The target was a lipoate--protein ligase from a Candidatus Bathyarchaeota archaeon, possibly a single domain of it. Its binding site lay along several strands, an adjoining loop and a short stretch of helix. The structures and outcomes described here were computed, and none has been verified by measurement.

Target sequence: MKIRALDLLKGGKKLGRAVYKVKGGKLIKVQLTSEDKKIKSIKIMGDFFLHPEEVIDDIEQTLEGHLLDEQELSRLIREVLASKKAVSLGVSPEDFARCIMMAGEKNE

Starting binder, a 77-residue miniprotein: PIFEFRWEDGTPATEKQNKIANKALQKKLKEKGIKADDVVKVVLEPLDENGNDAYVEYELKSGRTLLALIEDFKLLQ

Predicted complex (target, then binder):
Amino acid sequence: MKIRALDLLKGGKKLGRAVYKVKGGKLIKVQLTSEDKKIKSIKIMGDFFLHPEEVIDDIEQTLEGHLLDEQELSRLIREVLASKKAVSLGVSPEDFARCIMMAGEKNE
Amino acid sequence: PIFEFRWEDGTPATEKQNKIANKALQKKLKEKGIKADDVVKVVLEPLDENGNDAYVEYELKSGRTLLALIEDFKLLQ
């Protein structure tokens, strides 16, 4: 049974999710809520290697409040990975950003 | 350990689907150095409408949710 998208859209908030199979790579899944084209909450999951693993939490926290803009999201993710000296295999900041944009374009 | 899969809608996976999903999950756990005992929940999900590919969603005791891609899921059955 689907929880109605109608209830989730009240008040200008939108719930989105996407699953993105990276060409030659792995899998990214994003669930987010947005308001006025800005990320309110975001959860990133997937079949990829990220070390240290907890960097995904840093990425999620950094993206909250930011505009759904593919280039800006990619830049922010790249900066978090660099600042944490994180290793990402099978996916790139651009791949994450693409999946996030897909989730932001879909309403359920 | 062998996991018992259900699809996201609650439908039990068939015996063959379970075998495929367990193989994919166990391979991923070995690759990532994760102990099977740390997995507390598993779900099987289609990747596309036609079910050509699928993925396992699995939750660890830590609360982290991870995925394991199953390419050619339909073909493997």

The target offered nonpolar side chains at Val19, Leu27 and Met45, basic ones at Arg17, Lys21, Lys29 and Lys43, and acidic ones at Asp47, Glu53 and Asp57. The binder's third strand ran alongside target Gly46. Every swap below was made in the binder, on the best design so far, called the template.

Against the target, the Leu47Val and Leu69Tyr variant was predicted to perform better than the starting design. On the third strand, Leu69 had packed against target Leu27; the larger tyrosine also reached target Lys21 and Asp47, keeping the backbone hydrogen bond to the latter. In a binder loop, Val47 only grazed target Val19 and Leu27, where leucine had packed. The ring's wider coverage may have outweighed that loss. This variant became the template.

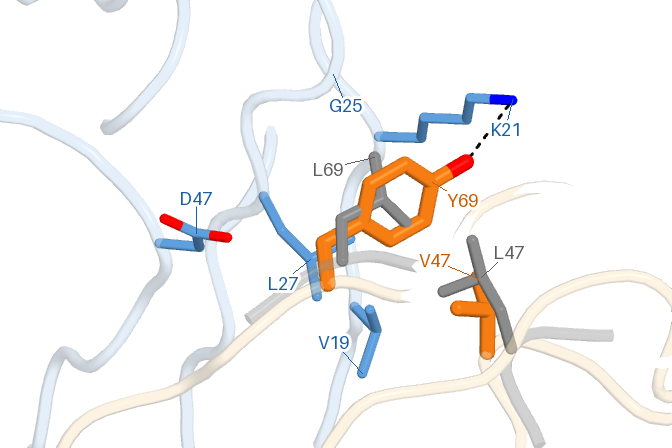
Leu69Tyr and Leu47Val, old side chains gray and new ones orange, with target Val19, Lys21, Leu27 and Asp47 in blue. The close-ups each come from a single predicted structure, whose polar contacts are dashed; the text goes by what most predictions agree on, which may be fewer bonds.

Taken together, Ile2Phe and Val43Glu appeared binding-neutral in the model. Neither position, in a loop and the first strand respectively, made lasting contact with the target before or after. The template stayed.

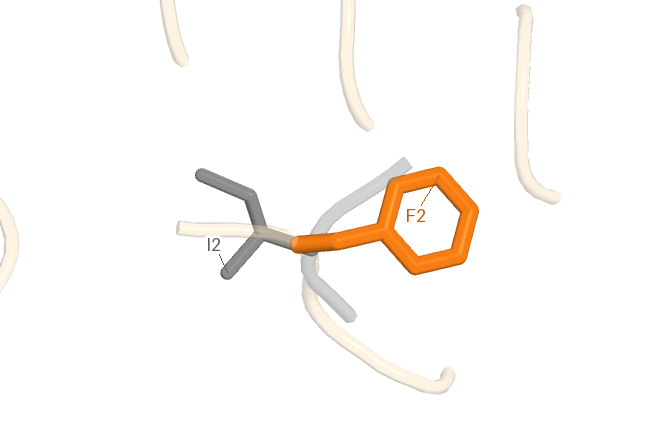
Ile2Phe, with no target residue near enough to draw.

The predicted effect of Val47Ala with Tyr55Trp on affinity was strongly detrimental. Tyr55, on the second strand, had packed against target Val19, Leu27 and Lys29 while hydrogen bonding to Arg17 and Lys29. Tryptophan, lacking the hydroxyl, kept only the Val19 and Leu27 packing, and Ala47 lost valine's light contacts. Both swaps were dropped.

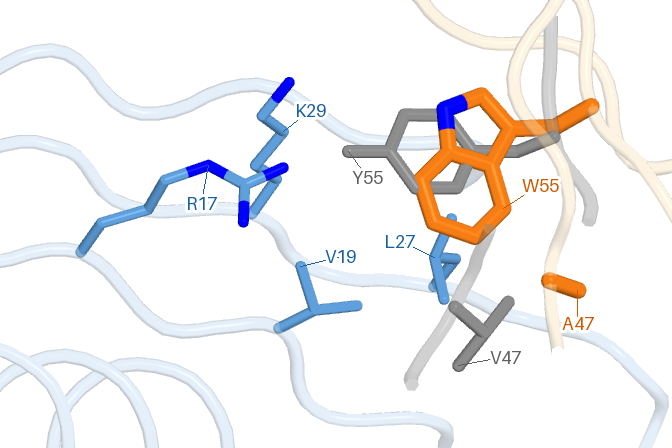
Tyr55Trp and Val47Ala with target Arg17, Val19, Leu27 and Lys29.

Under Tyr55Trp and Glu57Tyr, modelled affinity moved sharply downward. The variant had no reliable placement on the target and was set aside. Both original second-strand residues had engaged target Lys29, Glu57 through a salt bridge, so the pair plausibly left that lysine short of partners.

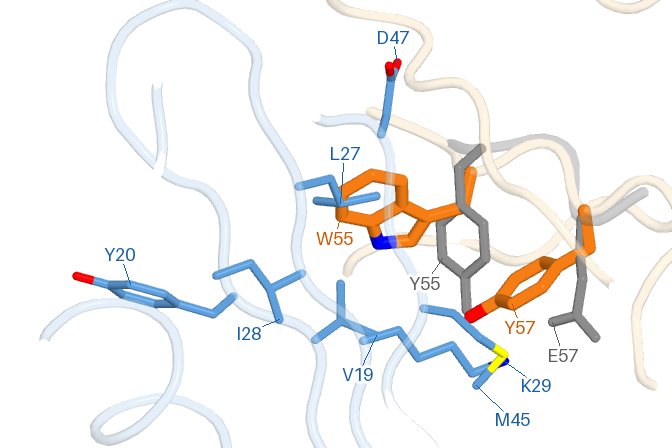
Tyr55Trp and Glu57Tyr laid onto the template's pose, with target Val19, Leu27, Lys29 and Met45.

Val39Ile and Thr65Glu, placed in the template, left predicted binding about where it was. Loop position 39 stayed clear of the target. On the third strand, Glu65 kept threonine's packing on target Met45 but lost its hydrogen bond to Lys43, which seemed dispensable. Neither swap was kept.

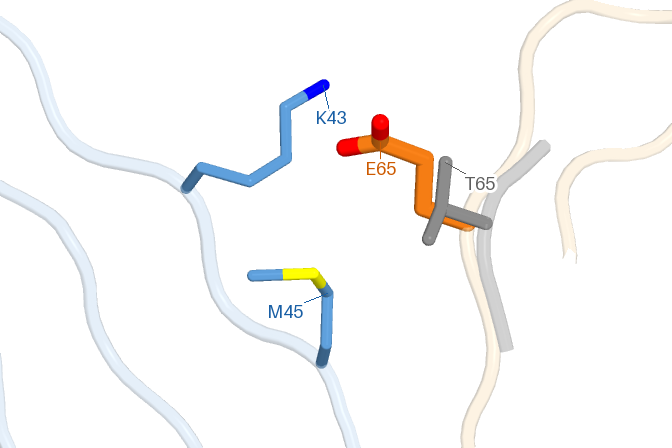
Thr65Glu with target Lys43 and Met45.

Swapped into the template, Lys30Arg and Glu45Gly boosted predicted binding. Helix position 30 made no steady contact either way. Glycine gave up first-strand Glu45's salt bridges to target Arg17 and Lys29, but the binder's loop residue Glu8 now paired with Lys29. Removing one carboxylate may have admitted a better-placed one. Both swaps were carried forward.

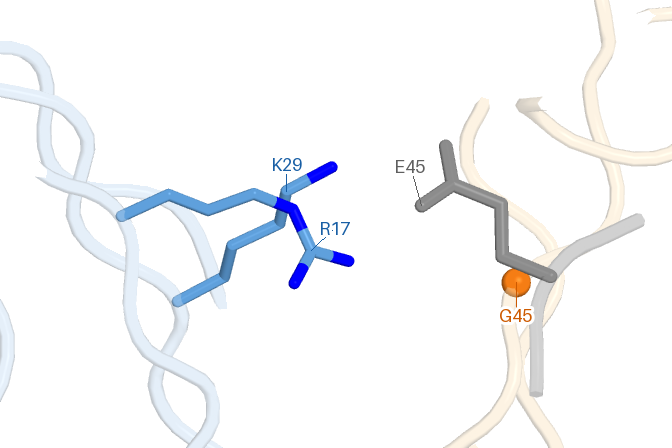
Glu45Gly with target Arg17 and Lys29.

The Glu8Trp and Asp53Met variant was expected to perform far worse than the template. Glu8 had bridged both target Arg17 and Lys29, whereas uncharged tryptophan held neither. Loop residue Met53 packed on target Val19 and Leu27, where aspartate had only brushed Lys21, but this apparently could not replace the charge pairing. The template stood.

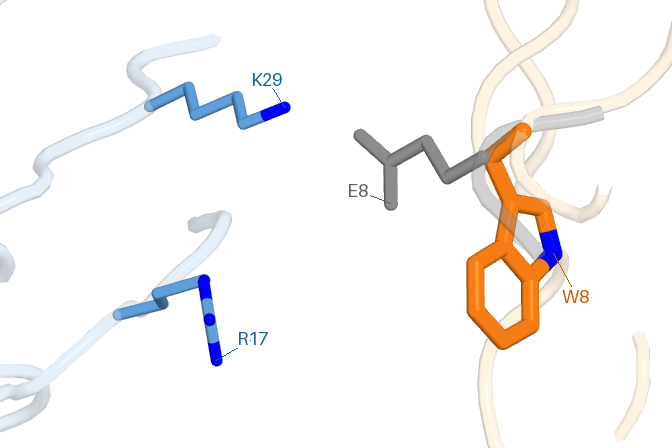
Glu8Trp with target Arg17 and Lys29.

In combination, Glu8Trp and Leu67Arg appeared to disfavor binding heavily, and the model found no dependable pose. Leu67 had packed on target Leu27, Met45, Gly46 and Asp47, its backbone hydrogen bonded to that of Gly46. Arginine probably suited this largely nonpolar spot poorly, though Glu8's charge was also gone. The pair was discarded.

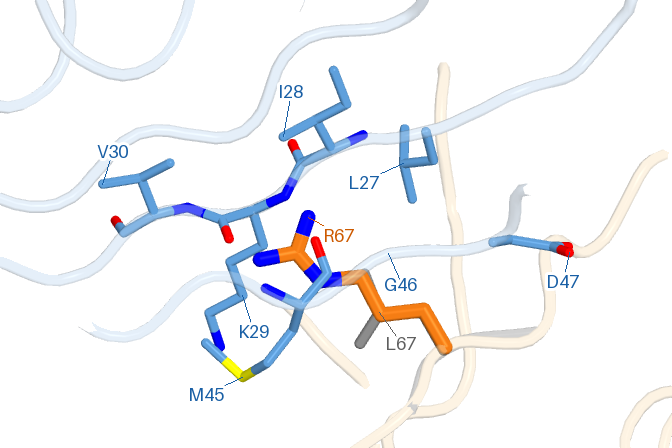
Leu67Arg with target Leu27, Lys29, Met45, Gly46 and Asp47.

From Lys28Thr with Val47Ala, no real effect on affinity was expected. Helix residue 28 lost its salt bridge to target Asp47, and Ala47 only skimmed target Leu27, where valine had packed. This tolerance suggested that Tyr55Trp had driven the earlier decline with Val47Ala, although the template had since changed. Neither swap was adopted.

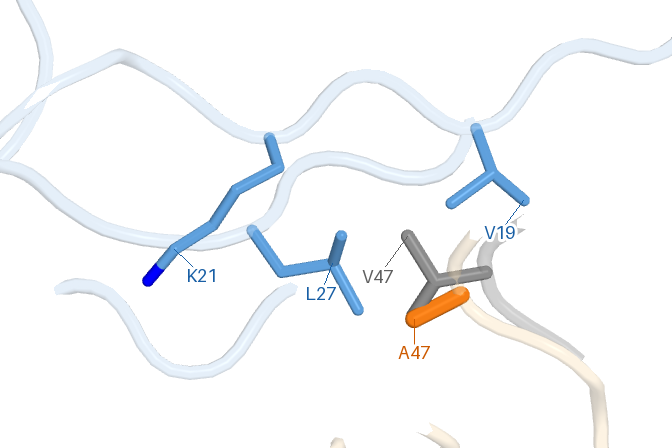
Val47Ala with target Val19, Lys21 and Leu27.

With Glu8Gln and Arg64Gln, computed affinity moved downward. Gln8 only grazed target Lys29, giving up both salt bridges. Third-strand Arg64 had packed on target Glu53, hydrogen bonded to its backbone and paired with Asp57; glutamine did none of this. Neutral amides seemed poor substitutes for these charges, though the two losses could not be separated. The template was retained.

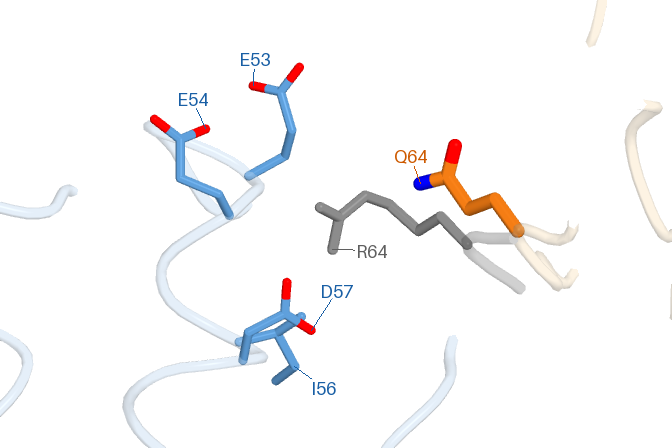
Arg64Gln with target Glu53, Glu54, Ile56 and Asp57.

Introducing Glu57Gln and Thr65Ser left modelled binding essentially where it was. Gln57 exchanged the salt bridge with target Lys29 for a hydrogen bond and added packing on Met45. Ser65 still lay against target Met45 but released Lys43. A polar partner apparently sufficed at binder position 57. The template was unchanged.

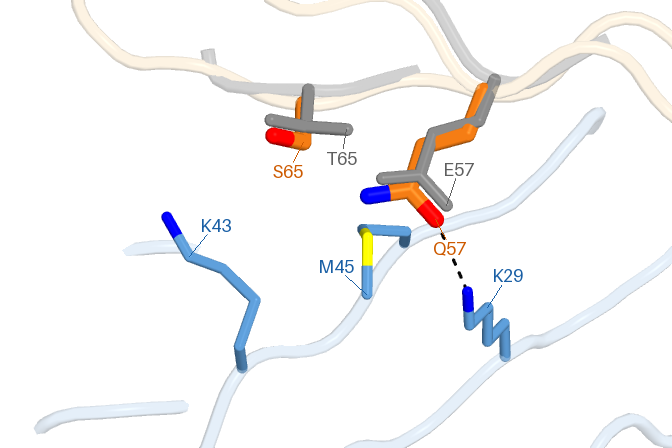
Glu57Gln and Thr65Ser with target Lys29, Lys43 and Met45.

The Tyr55Asn and Tyr69Phe swaps severely impaired predicted binding. No trustworthy pose emerged, and neither was kept. Asparagine was probably too short to cover target Val19 and Leu27 while reaching Arg17 and Lys29. Phe69 lost only a hydroxyl, but its share was not isolated.

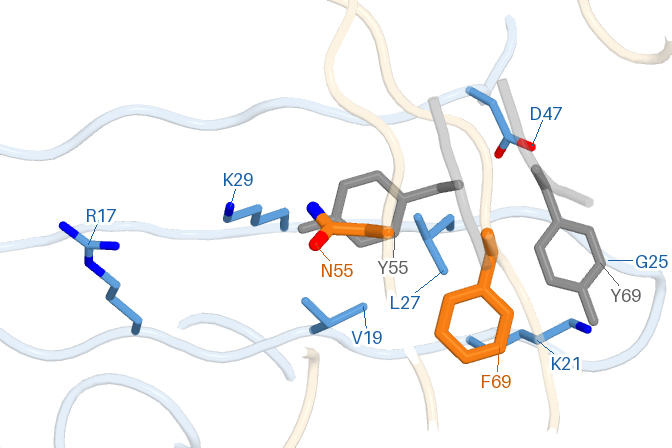
Tyr69Phe and Tyr55Asn with target Arg17, Val19, Lys21, Leu27, Lys29 and Asp47.

Against the target, the Lys32Arg and Leu66Gln variant was predicted to outperform the template. Helix residue Lys32 had formed a salt bridge with target Glu53; arginine instead hydrogen bonded to the backbone of target Asp47 and Phe48. On the third strand, Gln66 hydrogen bonded to target Glu53, where leucine had only brushed Gly46. These bonds may have outweighed the contacts that binder Lys28 and Tyr69 lost with target Asp47. This became the template.

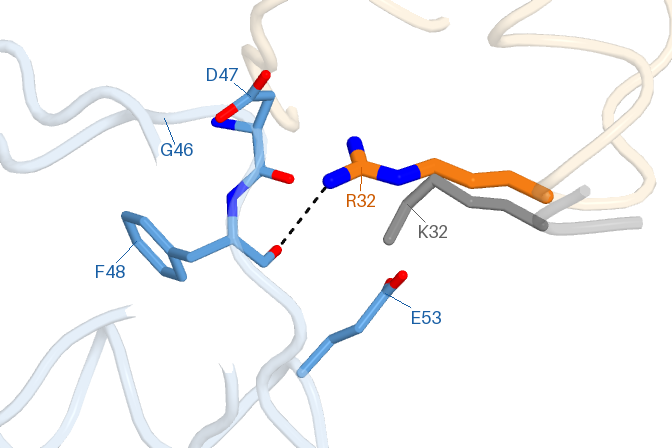
Lys32Arg with target Gly46, Asp47, Phe48 and Glu53.

Jointly, Glu8Trp and Leu67His appeared to disfavor binding strongly in the model. Trp8 barely reached target Arg17, forfeiting both salt bridges. The more polar His67 stayed on target Met45 and Gly46 but traded Leu27 for Lys29. New bonds to target Asp47 elsewhere seemingly did not compensate, and the template stayed.

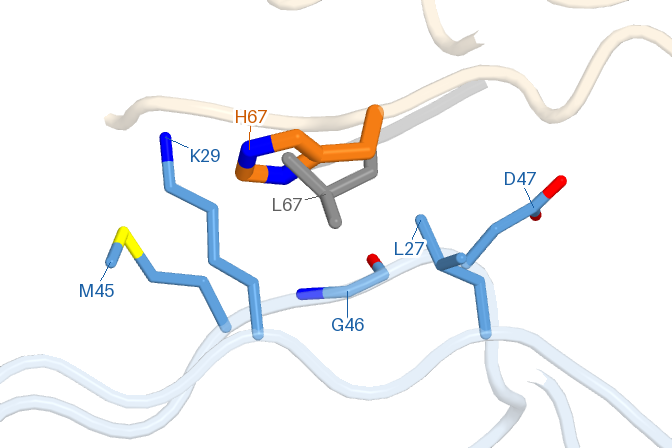
Leu67His with target Leu27, Lys29, Met45, Gly46 and Asp47.

The computed effect of Glu57Asp with Arg64Asn on affinity was highly detrimental. The shorter acid kept its salt bridge to target Lys29, but Asn64 lost hold of target Glu53 and Asp57, and neighboring Thr65 left target Lys43 and Met45. That pointed toward the missing arginine, without isolating it. Both swaps were dropped.

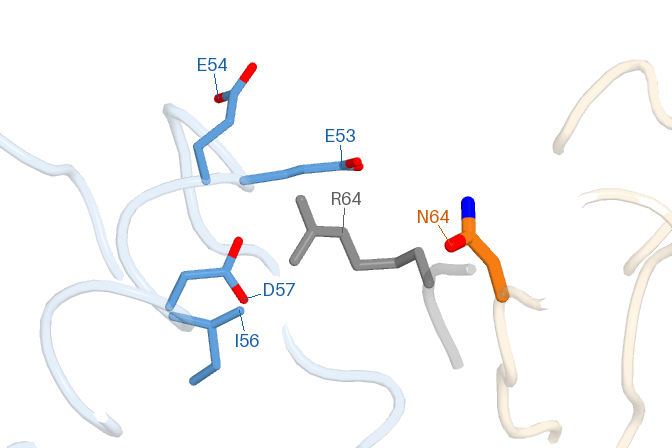
Arg64Asn with target Glu53, Glu54, Ile56 and Asp57.

Under Glu8Asp and Tyr55Trp, predicted affinity fell steeply. Asp8 kept the charge but made neither salt bridge, presumably for lack of reach. Trp55 preserved the packing on target Val19, Leu27 and Lys29 without tyrosine's hydrogen bonds. Target Arg17 and Lys29 thus lost polar contacts from both positions. The template stood.

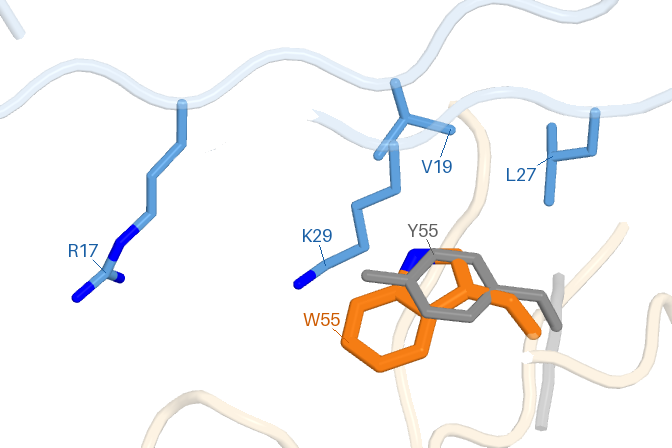
Tyr55Trp with target Arg17, Val19, Leu27 and Lys29.

Arg64Lys and Leu67Asn, placed in the template, shifted expected binding very unfavorably. The model could not seat this variant with confidence, and it was discarded. Lysine conserved the charge facing target Asp57, so the small, polar asparagine opposite target Leu27 and Met45 was the likelier cause, though unproven.

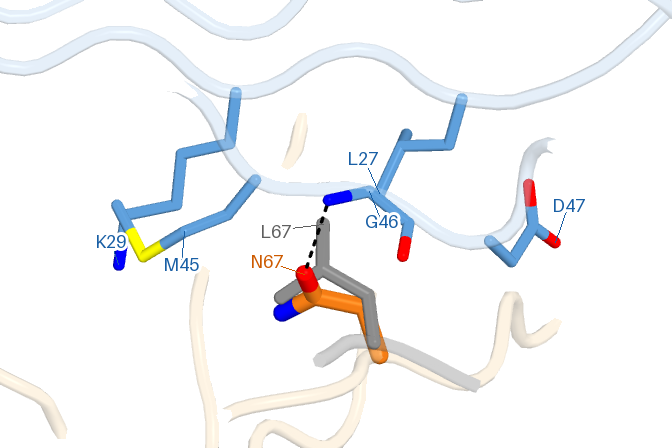
Leu67Asn with target Leu27, Lys29, Met45, Gly46 and Asp47.

Swapping in Ala68Lys and Tyr69Trp impaired modelled binding. Third-strand Lys68, like alanine, scarcely touched target Asp47. Trp69 kept target Lys21 and gained packing and a backbone hydrogen bond at Asp47, but left Leu27. Losing that nonpolar contact may have mattered, although with salt bridges gained elsewhere, the contacts did not fully explain the decline. Neither swap was kept.

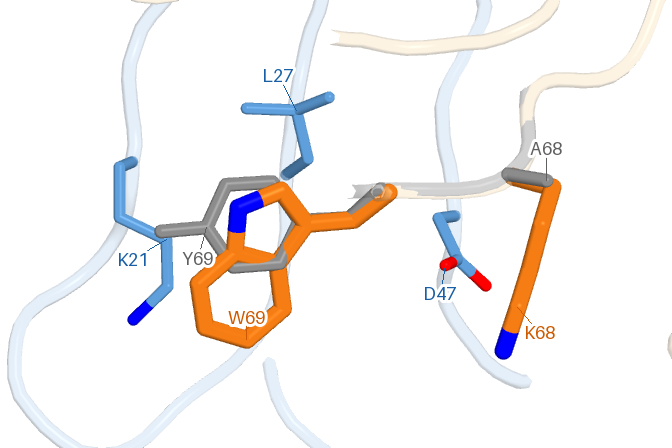
Tyr69Trp and Ala68Lys with target Lys21, Leu27 and Asp47.

The Arg64Phe and Leu67Phe variant was predicted to perform far worse than the template. Phe64 could not pair with target Asp57 and only grazed Glu53. Phe67 still packed on target Leu27 and Met45, but the backbone hydrogen bond to Gly46 disappeared and the binder shifted, perhaps because the ring was too bulky for close strand pairing. The template was retained.

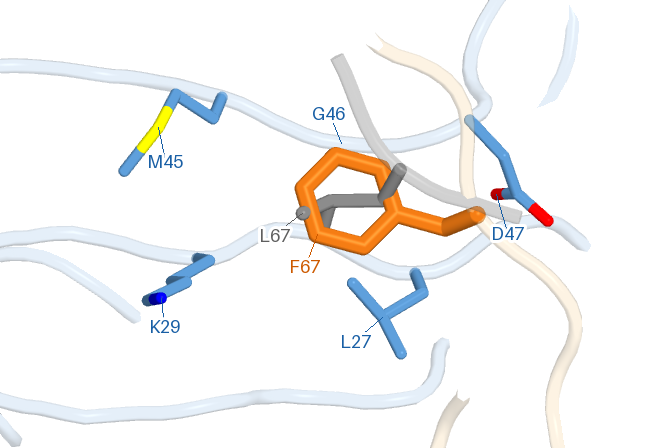
Leu67Phe with target Leu27, Lys29, Met45, Gly46 and Asp47.

The best design carried Lys30Arg, Lys32Arg, Glu45Gly, Leu47Val, Leu66Gln and Leu69Tyr. Its interface was modelled with confidence, and its predicted binding was far better than at the start.

Final binder: PIFEFRWEDGTPATEKQNKIANKALQKKLRERGIKADDVVKVVLGPVDENGNDAYVEYELKSGRTQLAYIEDFKLLQ

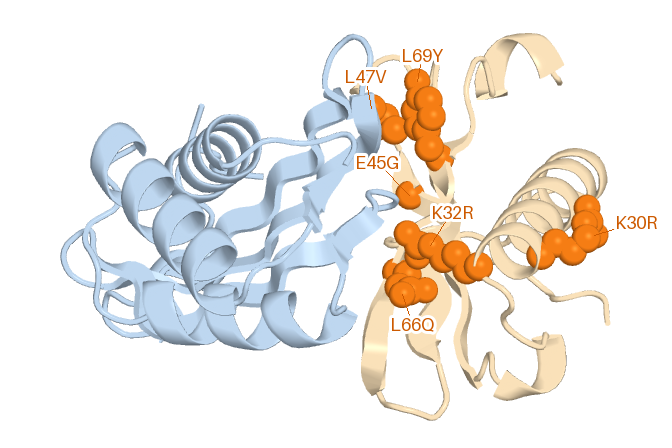
The final complex, target pale blue and binder pale orange, with side chains differing from the start as orange spheres.

Since swaps always came in pairs, individual preferences remained inferences. The predictions favored a binder with leucine at 67, covering target Leu27 and Met45 and pairing its backbone with Gly46. They favored tyrosine at 55, its ring on target Val19 and Leu27 and its hydroxyl available to Arg17 and Lys29, and a full-length glutamate at 8 for those same basic residues, with glycine at 45. On the acidic side, they favored arginine at 64 for target Asp57, glutamine at 66 for Glu53, and arginine at 32 for the Asp47 and Phe48 backbone. Tyrosine at 69 suited target Lys21 and Leu27. Binder positions 28, 47, 57 and 65 tolerated some change. The predictions argued against shortening or neutralizing Glu8, removing the charge at 64, placing polar or aromatic residues at 67, and replacing either interface tyrosine with tryptophan.